# Fitting a small helical binder to the carrier domain of ThaG

The target is a carrier domain from ThaG, a polyketide synthase of *Burkholderia thailandensis*. The site is a mostly helical surface, with a hydrophobic patch bordered by polar and charged side chains.

Target sequence: ARIEAVIRDALAQALGVAPDAFELAVPLGEYGADSMLDLHLATRIEETLGVQLSVRELFAHRTLGALRDHVAERI

Starting binder, 88 residues: PSETARALEVVQRFFDEFMRRYPDLTDPDRLDEPRVFPPFRELYEALPEGDRELMRRFGMGVEEAFEFWVDYLRGRARRRRARRRRRQ

Computed backbone of the complex, before any changes:
């Protein structure tokens, strides 16, 4: 719950939409995310949750659900 | 300040410089042409050693940086095309 809330808040701020607008299985690119947003998101995840994501990890997890699950495994 | 935030700053400066120097190599439909990568590699290798090291520690060697660049430009192009269709 906290991991997902952190990610939703970061995406919402970056994309200008409500945090509950993101469906877990929809590729984030459909909401307008790109690789620069991925880097901003990784910064927020490291600062808030202490997990440093590599570029490969960002490319491998392109939905909210996949990213949430991966971060949870890394905690 | 996190290493990821510092790496982001380096990446943004690098992409901005590439677009400034090579505006004719930014067509998202032609990024797979062999003429695109050599100037990208050359500019990456011209980065200060500290900047390259920071990018490498983040997992962004020259090939990974190019993958990010391609994804970035193609994402921009998809959003631009979607906006044009809605406004027709």

Every structure and outcome here reflects how a computational model sees the interface, and none was measured at the bench.

The target's Met36, Leu39, Val55 and Phe59 form the patch, and its Asp34, Ser35, Glu46, Gln52 and Arg62 lie around it. The binder meets this surface mainly with its first and fourth helices. Every substitution is in the binder, and each step starts from the best design so far.

## The amino terminus and the fourth helix

What happens with tyrosine in place of Ser2, in the opening loop, and leucine in place of Phe68, in the fourth helix? Predicted binding is reduced, and the pair is dropped. Ser2 rested against the target's Glu46. Phe68 touched the target's Ser35, Leu39, Val55 and Phe59, with a backbone hydrogen bond to Ser35. The altered binder cannot be placed reliably, so there are no new contacts to read, and neither substitution can be blamed alone.

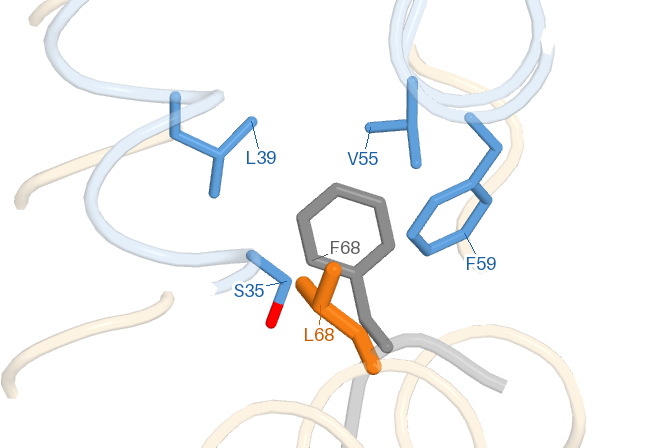
Leucine in place of Phe68, with the old side chain gray, the new one orange, and the target's Ser35, Leu39, Val55 and Phe59 blue. The close-ups each come from a single predicted structure, whose polar contacts are dashed; the description keeps to bonds found in a majority of the models.

Does methionine in place of Pro1, at the tip of the chain, make a difference? Predicted binding is unchanged, and proline stays. Neither residue keeps a contact with the target. Nearby, the binder's Glu3 loses its hydrogen bond to the target's Gln52, at no evident cost.

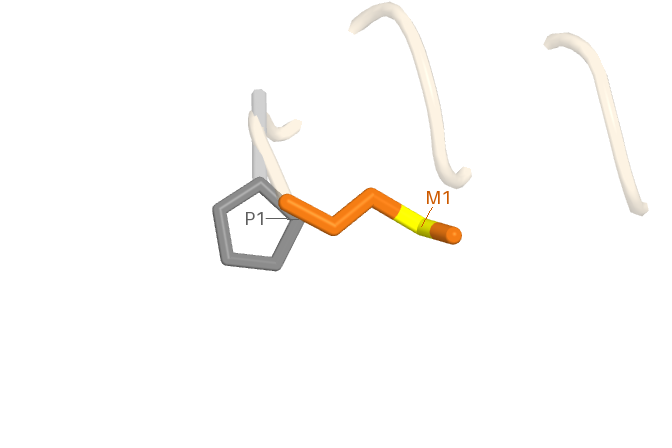
Methionine in place of Pro1, with no target residue near enough to appear.

How about glutamine in place of Glu67, in the fourth helix? The calculation has no real preference, so glutamate remains. Both side chains lie against the target's Phe59. Glutamine keeps the size and polarity of glutamate without its charge, which suggests that the charge contributes little here.

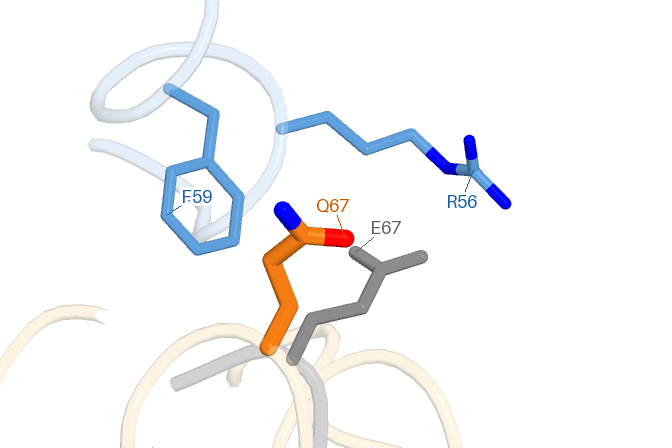
Glutamine in place of Glu67, beside the target's Arg56 and Phe59.

What if lysine in place of Ser2 accompanies leucine in place of Phe68? This design is predicted to bind worse and is set aside. Again the binder has no dependable placement, so the fate of the old contacts is unknown. Both disfavored pairs share Leu68, which may cover the hydrophobic patch less well than an aromatic ring, but both also put a large residue at position 2.

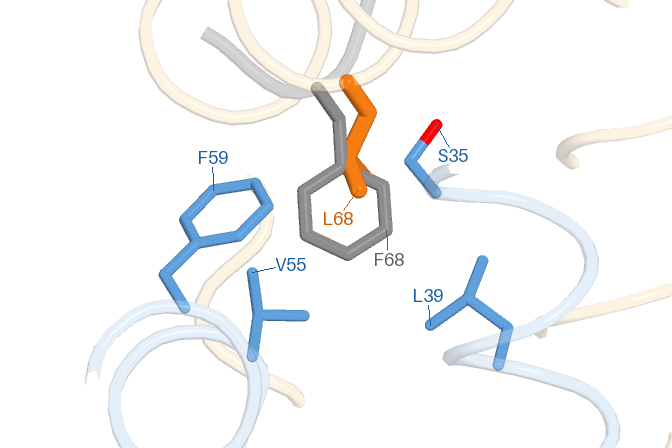
Leucine in place of Phe68, among the target's Ser35, Leu39, Val55 and Phe59.

## The first helix and the surfaces beyond it

Can the start of the first helix take proline in place of Glu3? Predicted binding stays about level, and the substitution is not kept. Glutamate's hydrogen bond to the target's Gln52 gives way to glancing contacts with Gln52 and Glu46. Proline is often tolerated in the first turn of a helix, where its missing amide hydrogen matters little.

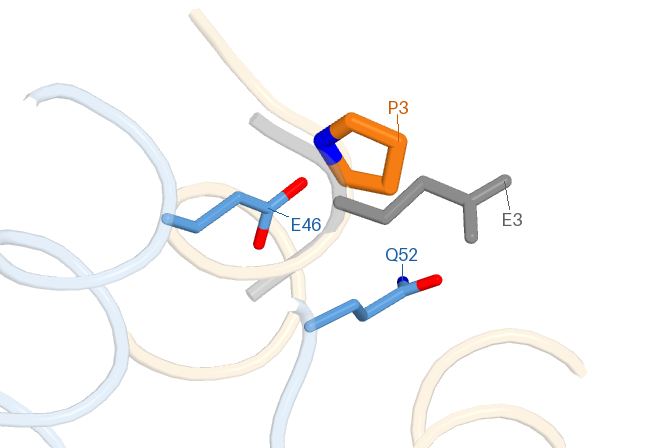
Proline in place of Glu3, near the target's Glu46 and Gln52.

What does alanine in place of Phe15 do, farther along that helix? Predicted binding is improved, and this becomes the best design so far. The ring lay against the target's Met36, whereas alanine makes no lasting contact.

Other contacts shift as well. The binder's Phe68 now reaches Met36, and its Asp71 gains a hydrogen bond to the target's Ser35. Its Gln12 leaves Met36, and its Phe58 trades packing against the target's Leu39 and Val55 for Gln52. Removing the ring may let the fourth helix settle more comfortably.

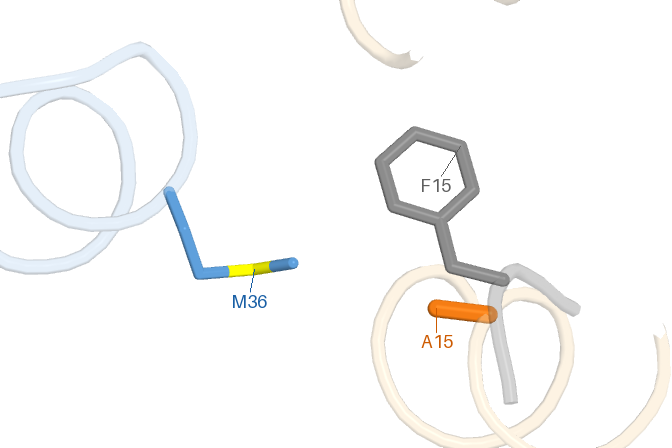
Alanine in place of Phe15, next to the target's Met36.

With Ala15 carried forward, how does proline in place of Glu3 fare? It is disfavored by the calculation, and glutamate stays. The hydrogen bond to the target's Gln52 disappears, and proline only grazes Glu46. The binder's Thr4 also loses a backbone hydrogen bond to Glu46, and its Phe58 comes away from Gln52. The rearranged interface may depend more on this edge than the original did.

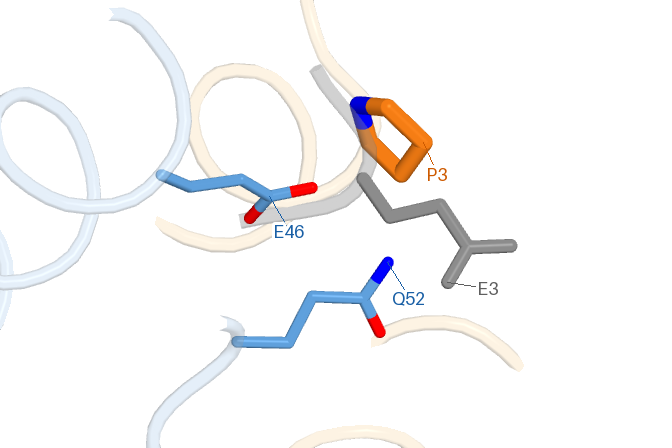
Proline in place of Glu3, shown with the target's Glu46 and Gln52.

What follows from leucine in place of Glu45, in the second helix, together with alanine in place of Arg87, at the end of the fourth? The design is predicted to bind more tightly, and both are carried forward. Neither position holds a target contact before or after, so the contacts do not explain the gain, and the credit cannot be divided.

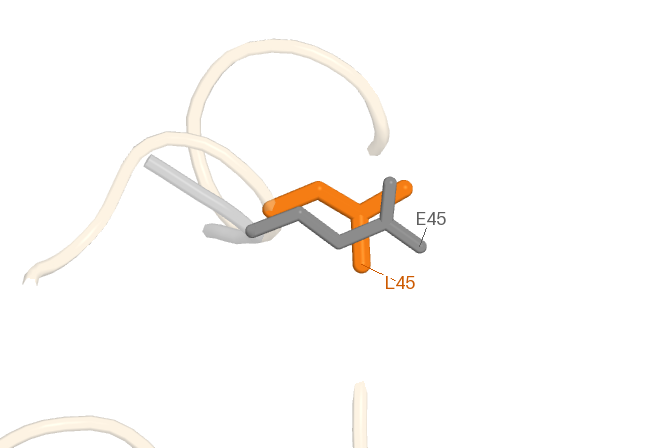
Leucine in place of Glu45, with no target residue within drawing range.

## The rim of the interface

Would methionine in place of Glu67 suit the fourth helix? Predicted binding is greatly reduced, so glutamate is retained. Methionine lies against the target's Phe59 just as glutamate did, while the binder's Phe58 moves from the target's Gln52 back to Leu39 and Val55. These contacts hardly account for so large a loss. Since glutamine is tolerated, the position may prefer a polar side chain, charged or not.

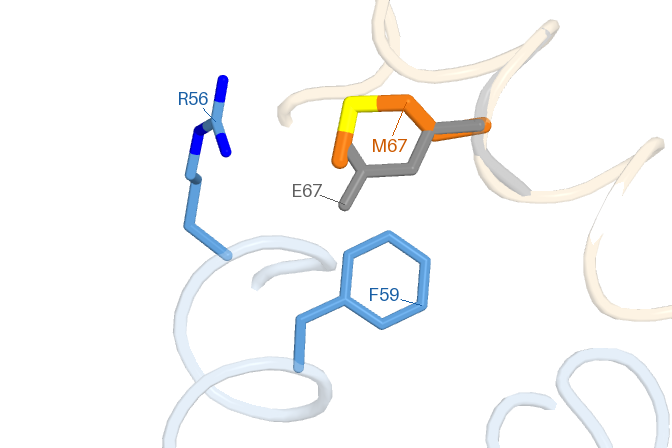
Methionine in place of Glu67, alongside the target's Arg56 and Phe59.

What comes of histidine in place of Ser2, on its own? The design is predicted to bind far more weakly and is discarded. Serine sat against the target's Glu46, whereas histidine sits against Glu47, and the binder's Tyr72 picks up the target's Asp34. A small residue may simply fit this corner better. That would agree with the tyrosine and lysine pairs, and it cautions against blaming Leu68 for them.

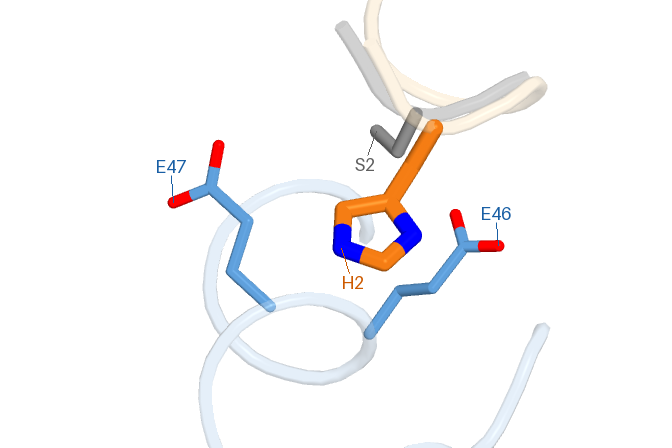
Histidine in place of Ser2, by the target's Glu46 and Glu47.

How does the fourth helix respond to serine in place of Asp71? The calculation strongly disfavors it, and aspartate stays. Asp71 hydrogen-bonded to the target's Ser35 and formed a salt bridge with Arg62. Serine merely brushes the target's Asp34 and Ser35. The binder's Glu67 also loses the target's Phe59, although its Tyr72 gains Asp34. A short, neutral hydroxyl probably cannot replace a carboxylate that holds two partners at once.

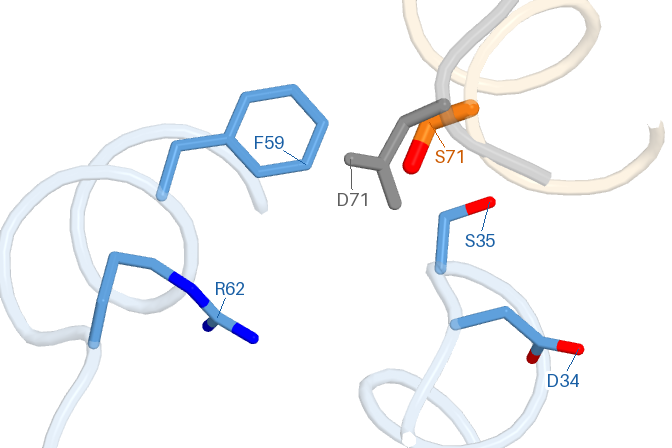
Serine in place of Asp71, with the target's Asp34, Ser35, Phe59 and Arg62.

And proline in place of Glu3, now that Leu45 and Ala87 are present? Predicted binding is reduced, and the best design so far stands. Proline only skims the target's Glu46 and Gln52, without the hydrogen bond. The binder's Phe58 leaves Gln52 for the target's Leu39, Ser54 and Val55. In both steps where proline is disfavored, Phe58 loses a contact with Gln52 that the starting design never had, which may explain the earlier tolerance.

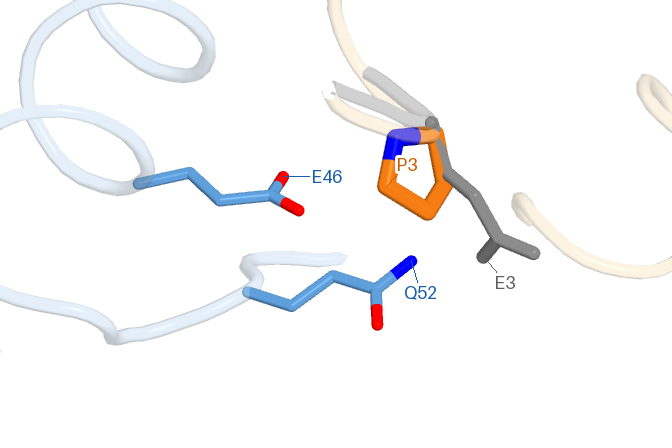
Proline in place of Glu3, with the target's Glu46 and Gln52 in view.

## Along the first and fourth helices

What is the effect of leucine in place of Ala7, in the first helix? Predicted binding is greatly improved, giving a new best design so far. Alanine had no persistent contact, while leucine reaches the target's Leu39. The longer, branched side chain probably fills space over the hydrophobic patch and shields it from water. The gain comes despite a lost hydrogen bond between the binder's Gln12 and the target's His40.

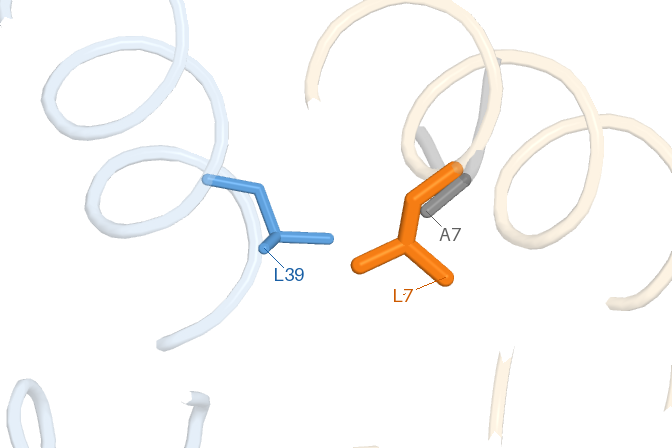
Leucine in place of Ala7, beside the target's Leu39.

With Leu7 on board, does glutamine in place of Glu67 matter? The design is predicted to bind about as well, and glutamate is kept. Either residue now makes only faint contact with the target's Phe59, and the charge again seems dispensable.

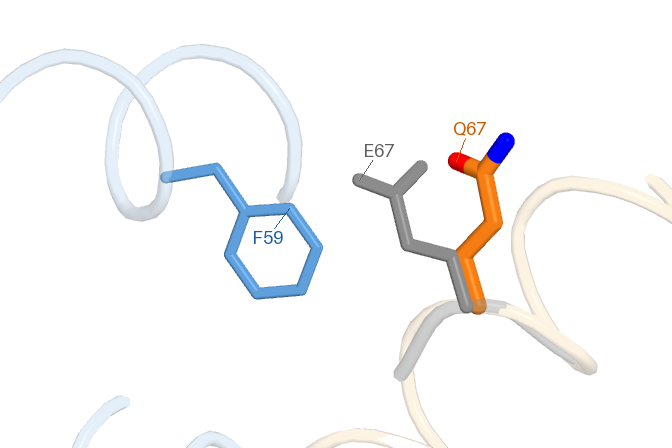
Glutamine in place of Glu67, near the target's Phe59.

What about alanine in place of Val11, one helical turn beyond Leu7? Predicted binding is essentially unchanged, and valine remains. Valine touched the target's Met36 and Leu39, whereas alanine keeps only Met36, which the binder's Gln12 now also contacts. That added contact, or Leu7 covering Leu39, may make up for the smaller side chain.

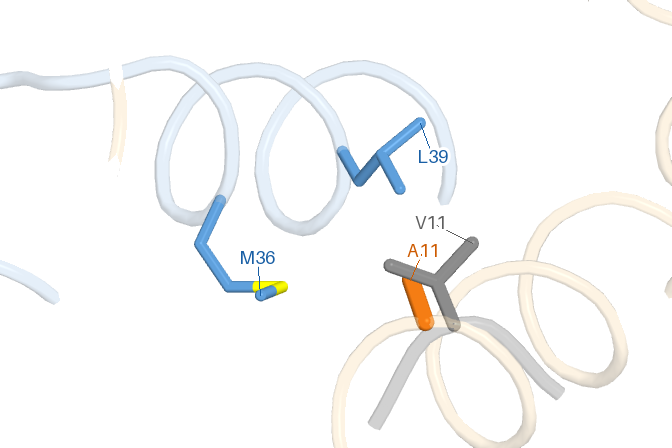
Alanine in place of Val11, with the target's Met36 and Leu39.

Is the fourth helix sensitive to glycine in place of Ala77? The calculation is indifferent, and alanine stays. Neither residue has a regular partner on the target. Glycine tends to loosen helices, but no such penalty shows in this prediction.

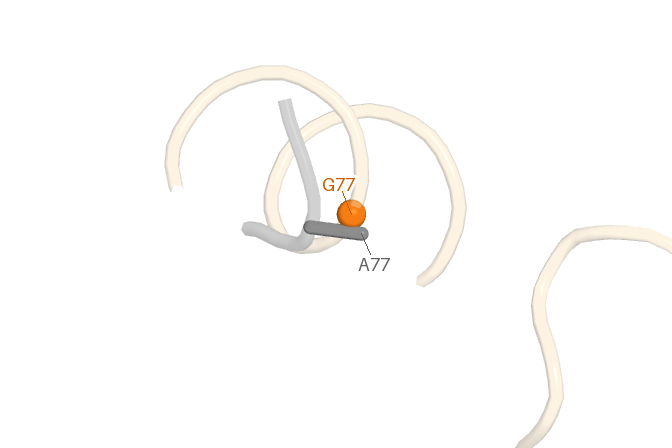
Glycine in place of Ala77, with no target residue close enough to show.

How does asparagine in place of Ala5 fare, early in the first helix? It leaves predicted binding about the same and is not adopted. Alanine lightly touched the target's Thr43 and Glu47, and asparagine rests more fully on Thr43. A closer contact at the polar margin need not bring a gain.

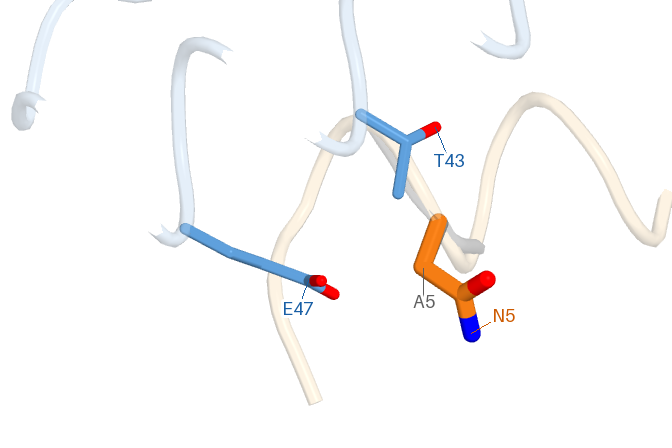
Asparagine in place of Ala5, near the target's Thr43 and Glu47.

What happens with phenylalanine in place of Glu67 and tryptophan in place of Asp71? The design is predicted to bind worse, and neither is kept. Phe67 lies against the target's Phe59, which glutamate only grazed. The binder's Phe68 also gains Phe59, and its Tyr72 gains the target's Asp34. Trp71 still touches the target's Ser35 but gives up the hydrogen bonds to it and the salt bridge with Arg62. The extra packing probably fails to repay those polar bonds, though either substitution could contribute to the loss.

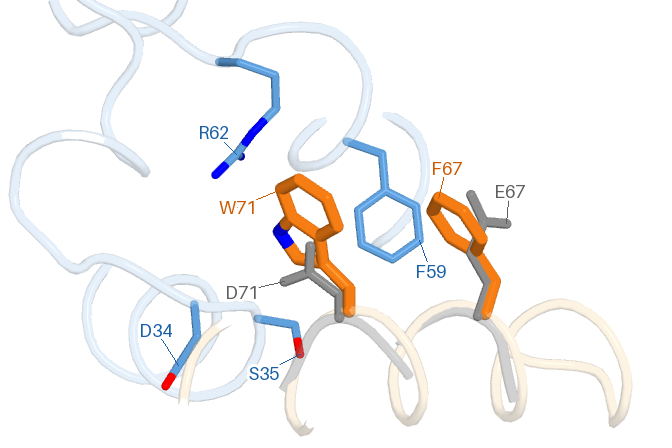
Tryptophan in place of Asp71 and phenylalanine in place of Glu67, with the target's Asp34, Ser35, Phe59 and Arg62.

## The interface as a whole

The best design overall carries Leu7, Ala15, Leu45 and Ala87. It is predicted to bind far better than the starting design, and its interface is modelled with confidence.

Final sequence: PSETARLLEVVQRFADEFMRRYPDLTDPDRLDEPRVFPPFRELYLALPEGDRELMRRFGMGVEEAFEFWVDYLRGRARRRRARRRRAQ

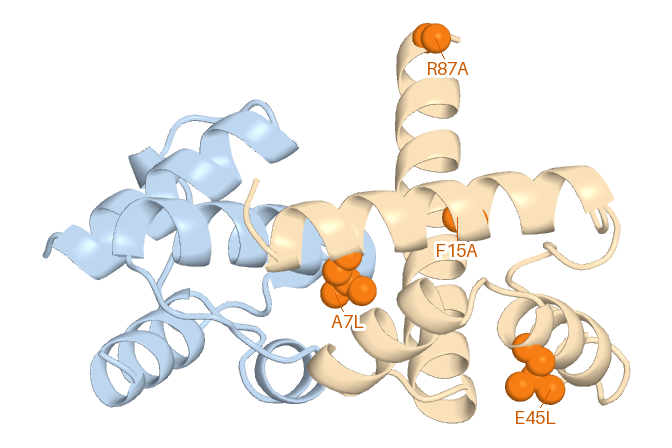
The whole final complex, with the target pale blue, the binder pale orange, and side chains that differ from the start as orange spheres.

So what does this target want from a binder? The predictions favor hydrophobic side chains over its central patch. The binder's Leu7, Leu8, Val11, Phe68 and Tyr72 cover the target's Met36 and Leu39, while its Met60 and the backbone of Phe58 hold the target's Val55. Bulk has to be well placed: leucine is strongly favored over alanine at position 7, alanine is favored over phenylalanine at 15, and either valine or alanine serves at 11.

Around the patch, the predictions favor polar partners. The clearest is the binder's Asp71, which engages the target's Ser35 and Arg62. The binder's small Ser2 and Thr4 meet the target's Glu46, its Glu3 bonds to Gln52, and its Arg79, never varied, pairs with Asp34. Away from the interface, Leu45 and Ala87 are favored as a pair.

The calculations argue against a large residue at binder position 2, methionine at 67, giving up the aspartate at 71, and proline at 3 once Ala15 is present. Leucine at 68 deserves caution, though it is never tested alone.